User: The site I want to cover mixes exposed aromatic rings with acidic side chains, so a binder has to bury greasy surface without stranding a charge. The target is a DUF1896 family protein from Muribaculaceae, possibly just one domain of it, and the binder is a 63-residue minibinder.

Target: MKNTPDAYERYLSTYLSNNNYPEAEDLSFITARADQAYDVFCEARRGGVDVSTAEELALIALMQGYQGESFDDLVREILFDYCPEEGYDFFISDMEDRLEDYREQYSPDKYPPYSAEYEAFKTELLGVIDDYFTTYLPTE

Starting binder: MDEKKEFIERFFEYALESFKSSSPEERISLIEAFIIFAIRAGMDPDEIEEYVEKLLEAFFENQ

Structure prediction before any mutation:
């Protein structure tokens, strides 16, 4: 990728929008994060780090808190036991009113994998999704 | 009761729209899911057959 503040802004903005993060609308946040990542790149280059490694360091700084499982990925993992992959988009959309509070709470930094917080969050989300299917599609 | 039927109707419409851009294998998967969901929702078997006939008509129209 081109290692400029504008390229980092586009990368982060696109990622946040595609994954439905509320920060996608926070231009001040996106600009500040992109400038921070560019500073990391430039400091690494001044220190003699090659371009490829400097870019990796900058992307780590840019994507801090977002490099893990997205909320939609977590929902799809749970949906695997309830419906075929072809139905995932329908169910995510149809139950969004039940999911929206959880979507707003979720971030990979707050719920790192294998943490007690992550497991409790995932268990609660599973209960919400299971209740949805029990409401409309009771077992047997 | 009406809530479950409305759910099944929403999934039916989703399946019909999906047929426009899906492979035959994906369409079959959606029809199978519809049948399972309609049975679980308690839909009358004669009504399920009517919806499935419409899905099959749409399946062949998008060949």

How do they meet?

Model: All structures and binding outcomes here are computed predictions, with no assay behind them. The binder's first helix lies against the target's F90, F91, Y132 and Y136, with the acidic E86 and D94 nearby. Its second helix reaches the target's C83, P84, E86 and L137. Each candidate is compared with the parent, the best design up to that point.

User: What does R10I do in the first helix?

Model: R10I is predicted to bind far more weakly. The binder's R10 rests against target F90 and forms a salt bridge with target D94. Isoleucine has neither the reach nor the charge for that pairing, which may explain why the candidate cannot be placed reliably on the target.

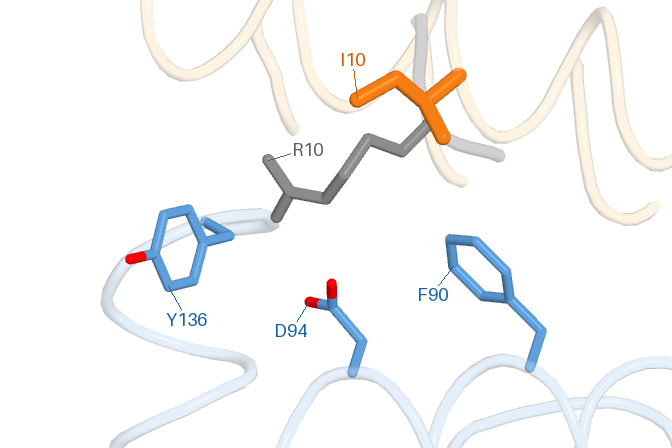
R10I beside target F90, D94 and Y136, with the old side chain gray, the new one orange and target residues blue. Here and below, any dashes link polar atoms that lie close in one sampled model; the text goes by what most predictions agree on, which may be fewer bonds.

User: And Y14I, one turn along?

Model: That makes a much poorer predicted binder. The parent's Y14 lays its ring against target F90 and hydrogen bonds to the backbone of target E86. Isoleucine offers neither ring nor hydroxyl. The modelled complex becomes uncertain, and this change cannot separate the two losses.

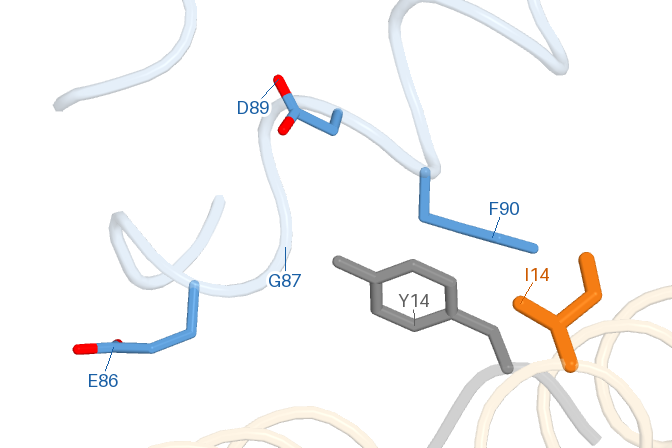
Y14I with target E86, G87, D89 and F90.

User: What about K4Q, near the start of that helix?

Model: K4Q is predicted to bind more tightly, and it becomes the parent. Lysine lies against target Y136 and P138. Glutamine gives up P138, keeps Y136 and adds a hydrogen bond to the backbone of target T135. Its neutral amide seems well suited to that backbone partner.

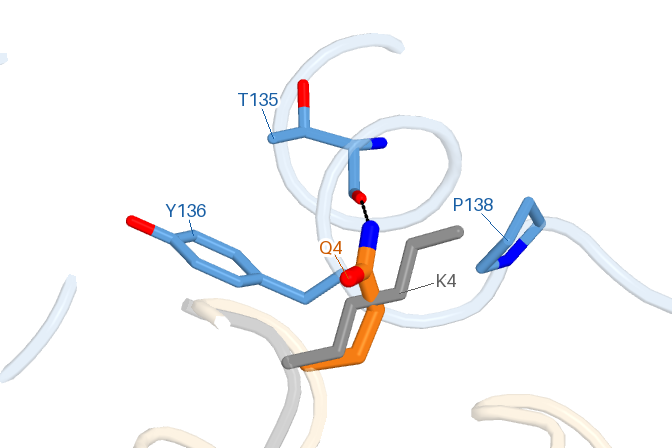
K4Q with target T135, Y136 and P138.

User: Suppose the second helix takes S29T, F37I and I39R together.

Model: The trio is predicted to be very harmful. In the parent, S29 hydrogen bonds to target E86, F37 nestles among target C83, F91 and L137, and I39 only grazes target T139. Removing the ring from that hydrophobic cluster is a plausible cause, but the candidate has no trustworthy arrangement and no change is isolated.

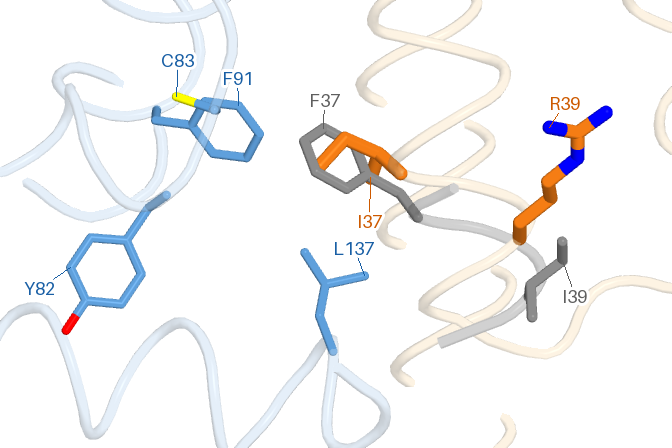
F37I and I39R with target Y82, C83, F91 and L137.

User: How does A33S fare in the same helix?

Model: It is a poorer predicted binder. Both alanine and serine touch target P84, so the contacts alone do not explain the drop. Perhaps a hydroxyl is unwelcome against proline's nonpolar ring, or serine supports the helix less well.

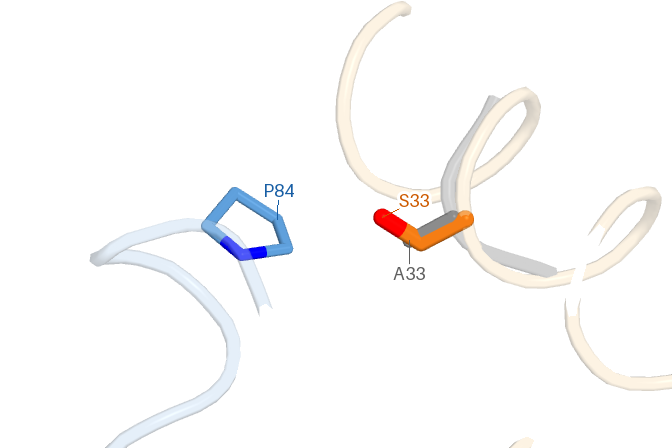
A33S with target P84.

User: What happens with E3I, L30R and F37E?

Model: This candidate is predicted to bind much more weakly. Binder position 3 still touches target Y136, but R30 only brushes target E86 and D89, where leucine sat against E86. The new E37 keeps target F91 while losing C83 and L137.

Elsewhere, binder A33 gains contact with target E86, and binder R40 bonds to the target's Y82 backbone. Binder Q4, F7 and R10 lose their packing with target Y136, Y132 and F90, respectively. A charge in the hydrophobic cluster may be shifting the interface, though the other changes could contribute.

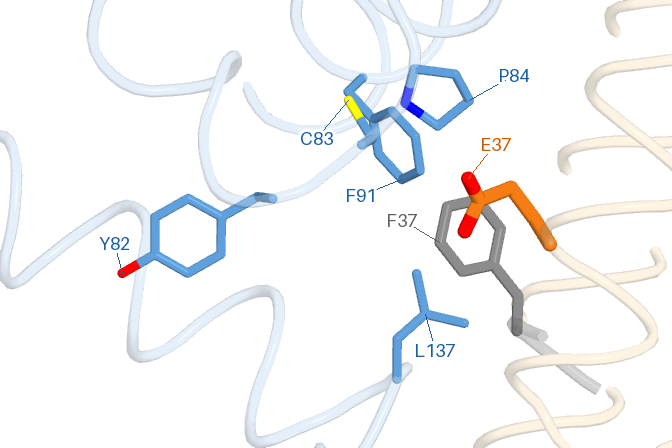
F37E with target Y82, C83, P84, F91 and L137.

User: How about R10L?

Model: R10L is also predicted to be very harmful. Leucine still lies against target F90, but the salt bridge to target D94 is gone. That suggests hydrophobic contact alone cannot replace what arginine supplies.

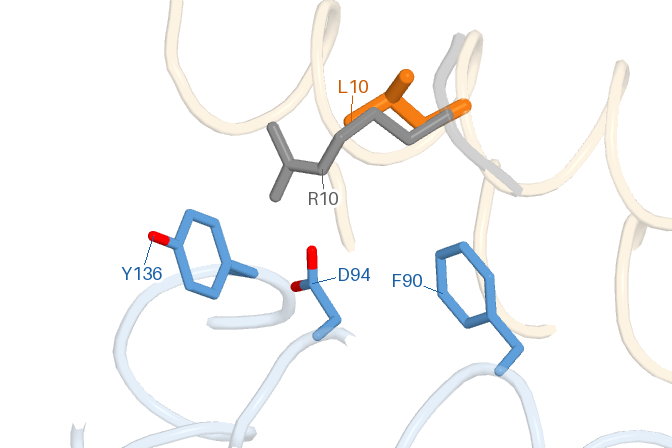
R10L with target F90, D94 and Y136.

User: What does E3N do on its own?

Model: The candidate is predicted to bind more weakly. At the start of the first helix, asparagine touches target Y136 just as glutamate does, and binder Q4 even gains contact with target P138. These contacts offer no clear reason for the decline.

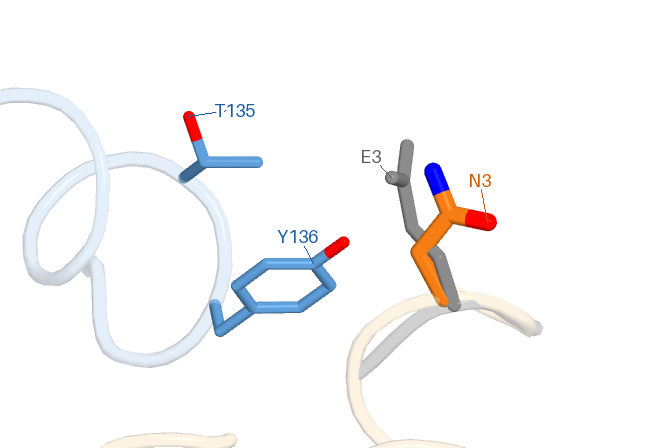
E3N with target T135 and Y136.

User: And Q4E with Y14S and E26K?

Model: Together they give a far poorer predicted binder. E4 stays against target Y136 but loses the hydrogen bond to the T135 backbone. S14 still touches target F90 but no longer bonds to the E86 backbone. In the second helix, K26 keeps contact with target E86 and removes a pairing of like charges, while binder S29 loses its hydrogen bond to that glutamate. Any electrostatic relief appears to be outweighed, though the blame cannot be divided.

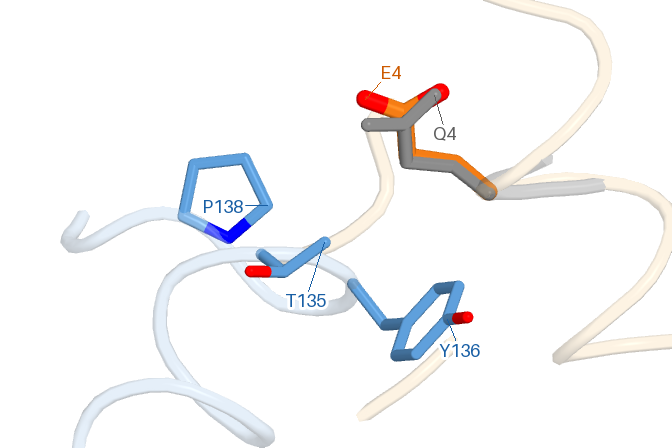
Q4E with target T135, Y136 and P138.

User: What if position 4 becomes aromatic, with Q4F?

Model: Q4F is predicted to bind far more weakly. Phenylalanine touches target Y136 and P138, as the original lysine does, but cannot make glutamine's hydrogen bond to the T135 backbone. Lysine lacks that bond too, so the ring's bulk or greasiness may add to the cost.

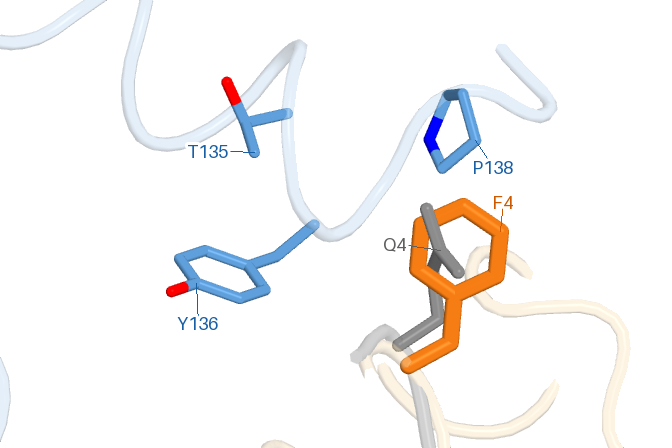
Q4F with target T135, Y136 and P138.

User: What comes of R10Q, Y14I and L30N?

Model: The combination is predicted to be very harmful. It replaces the salt bridge partner of target D94, a ring beside target F90 and the leucine against target E86, and no dependable complex emerges. Y14I is already costly alone, so this says little about the other changes.

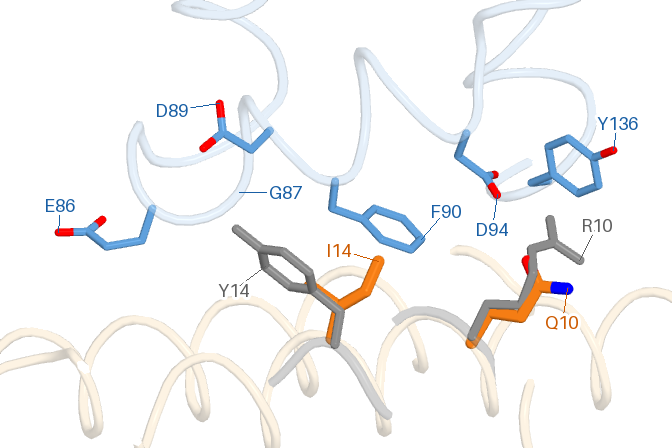
Y14I and R10Q laid onto the parent's pose, with target E86, F90 and D94.

User: F7Y adds just a hydroxyl in the first helix. What is its effect?

Model: It makes a much poorer predicted binder. The parent's F7 is surrounded by target F90, F91, Y132, Y136 and L137. A hydroxyl there would probably be crowded or buried without a partner, although the candidate's placement is too uncertain to show which.

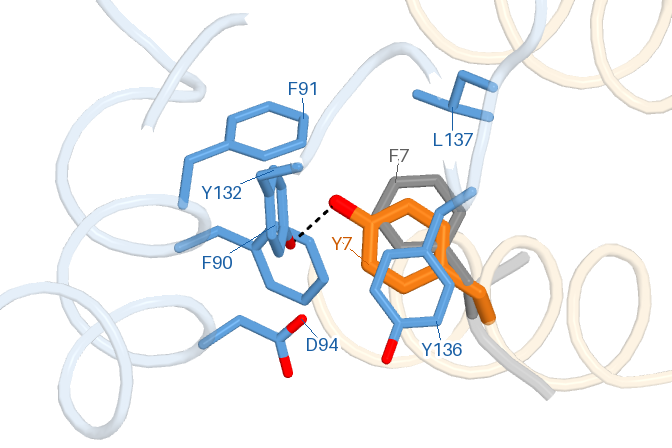
F7Y with target F90, F91, Y132, Y136 and L137.

User: What about reversing a charge in the second helix with R40E?

Model: R40E is predicted to bind more weakly. In this parent, arginine lies along target L137 and T139 and hydrogen bonds to their backbones. Glutamate retains the L137 contact and the bonds from the binder's own backbone to T139, but loses the side-chain bonds and the T139 packing. That fits the chemistry, since a carboxylate cannot donate hydrogen bonds to backbone carbonyls.

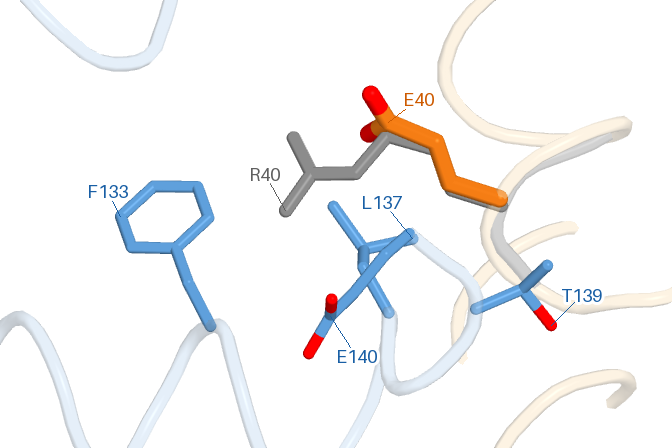
R40E with target F133, L137, T139 and E140.

User: How do F7M, Y14F and S29T do together?

Model: This candidate is a better predicted binder and becomes the parent, keeping Q4. M7 touches target F90, Y136 and L137 but gives up F91 and Y132, while binder F11 gains contact with F91. F14 stays against target F90 without the bond to the E86 backbone. T29 trades serine's hydrogen bond to target E86 for packing against P84 and E86, and binder E3 eases away from target Y136.

Flexible methionine may let the hydrophobic group settle differently, but no single change can take the credit. The result does suggest that the ring at position 14 matters more than its hydroxyl.

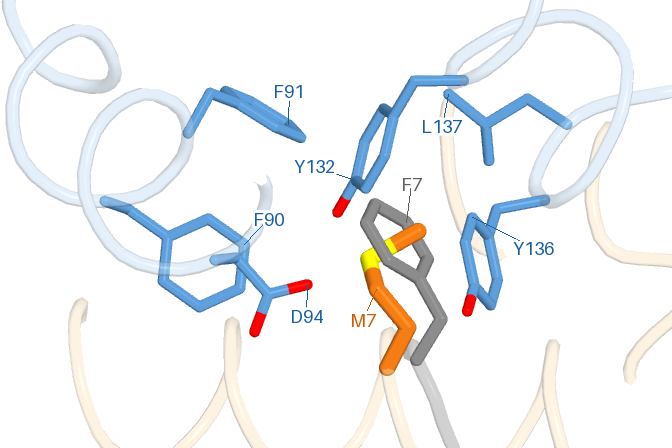
F7M with target F90, F91, Y132, Y136 and L137.

User: What does E3S do to this parent?

Model: E3S is predicted to be harmless, with no real gain, so the parent keeps E3. Glutamate and serine both only skim target Y136. The position now seems peripheral, whereas E3N belongs to a parent with closer contact there.

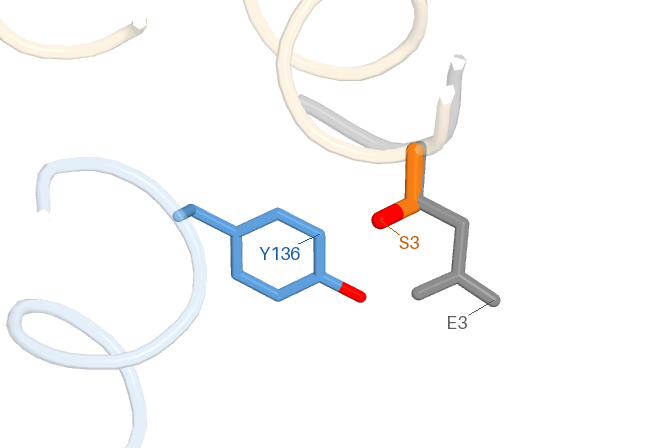
E3S with target Y136.

User: And R10F, putting a ring beside target F90?

Model: R10F is predicted to bind much more weakly, and its placement on the target is unreliable. Phenylalanine could in principle stack with F90, but it cannot pair with target D94. As with isoleucine and leucine, the missing salt bridge is the likely cost.

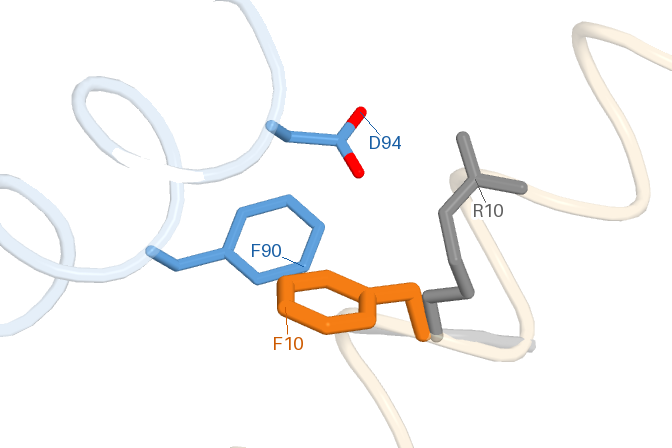
R10F laid onto the parent's pose, with target F90 and D94.

User: What about E3R, R10K and F11V, all in the first helix?

Model: They yield a far poorer predicted binder, with no credible complex to inspect. The parent's E3 hardly meets target Y136, R10 pairs with target D94, and F11 covers target F90 and F91. Lysine keeps the charge but lacks arginine's flat, multidonor tip, and valine is much smaller than phenylalanine. Either could matter, as could E3R, so lysine's own effect remains unknown.

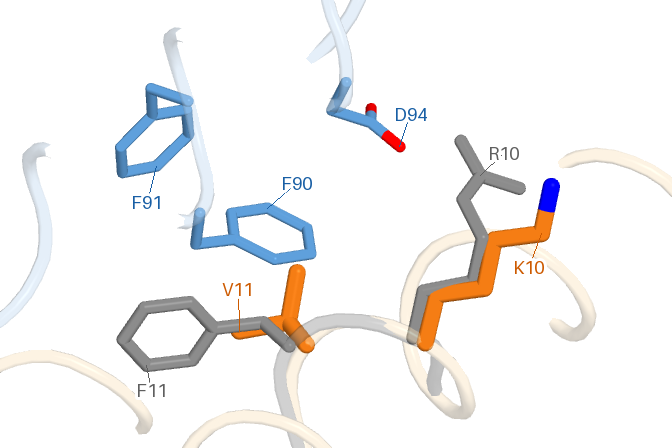
F11V and R10K laid onto the parent's pose, with target F90, F91 and D94.

User: And R10Y with F11L and R40L?

Model: That set is predicted to be very harmful. It removes the charge facing target D94, the ring against target F90 and F91, and the side chain bonding to the target's L137 and T139 backbone. The binder's position becomes uncertain, and the losses cannot be weighed separately.

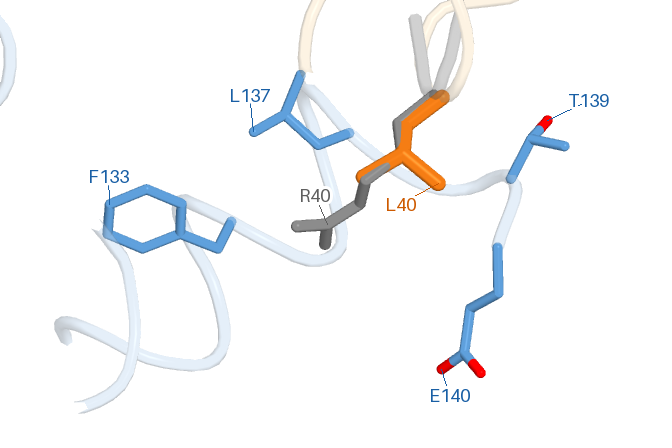
R40L laid onto the parent's pose, with target F133, L137, T139 and E140.

User: Which design comes out best overall?

Model: The one carrying K4Q, F7M, Y14F and S29T. It is predicted to bind far more tightly than the starting binder, and its interface is modelled with confidence.

Final binder: MDEQKEMIERFFEFALESFKSSSPEERITLIEAFIIFAIRAGMDPDEIEEYVEKLLEAFFENQ

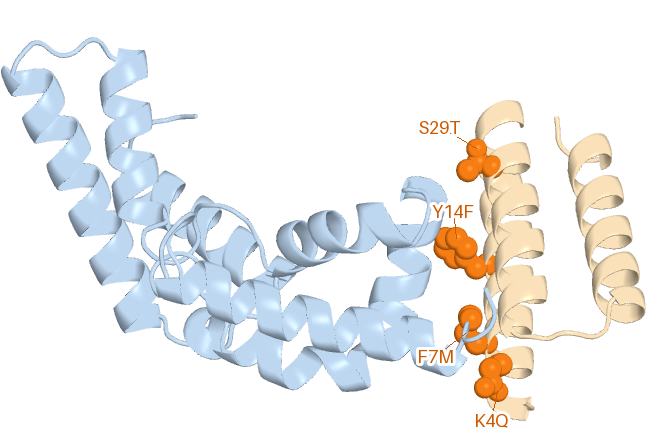
The whole final complex, with the target pale blue, the binder pale orange and side chains that differ from the start as orange spheres.

User: So what does this target want from a binder?

Model: The predictions favor a nonpolar center with well-placed polar partners around it. On the binder, methionine or phenylalanine at 7 and aromatic rings at 11, 14 and 37 cover the target's F90, F91 and L137, although positions 11 and 37 are varied only in combinations. Alanine at 33 suits target P84, and T29 and L30 lie against target E86.

Around that center, they favor arginine at binder position 10 to pair with target D94, glutamine at 4 for the target's T135 backbone, and arginine at 40 for its L137 and T139 backbone. Position 3 accepts serine in the best design, and the value of relieving the like charges between binder E26 and target E86 is unresolved.

On the same predictions, avoid a hydroxyl at 7 or 33, phenylalanine at 4, an acid at 40, loss of the ring at 14 and, above all, a hydrophobic replacement for R10.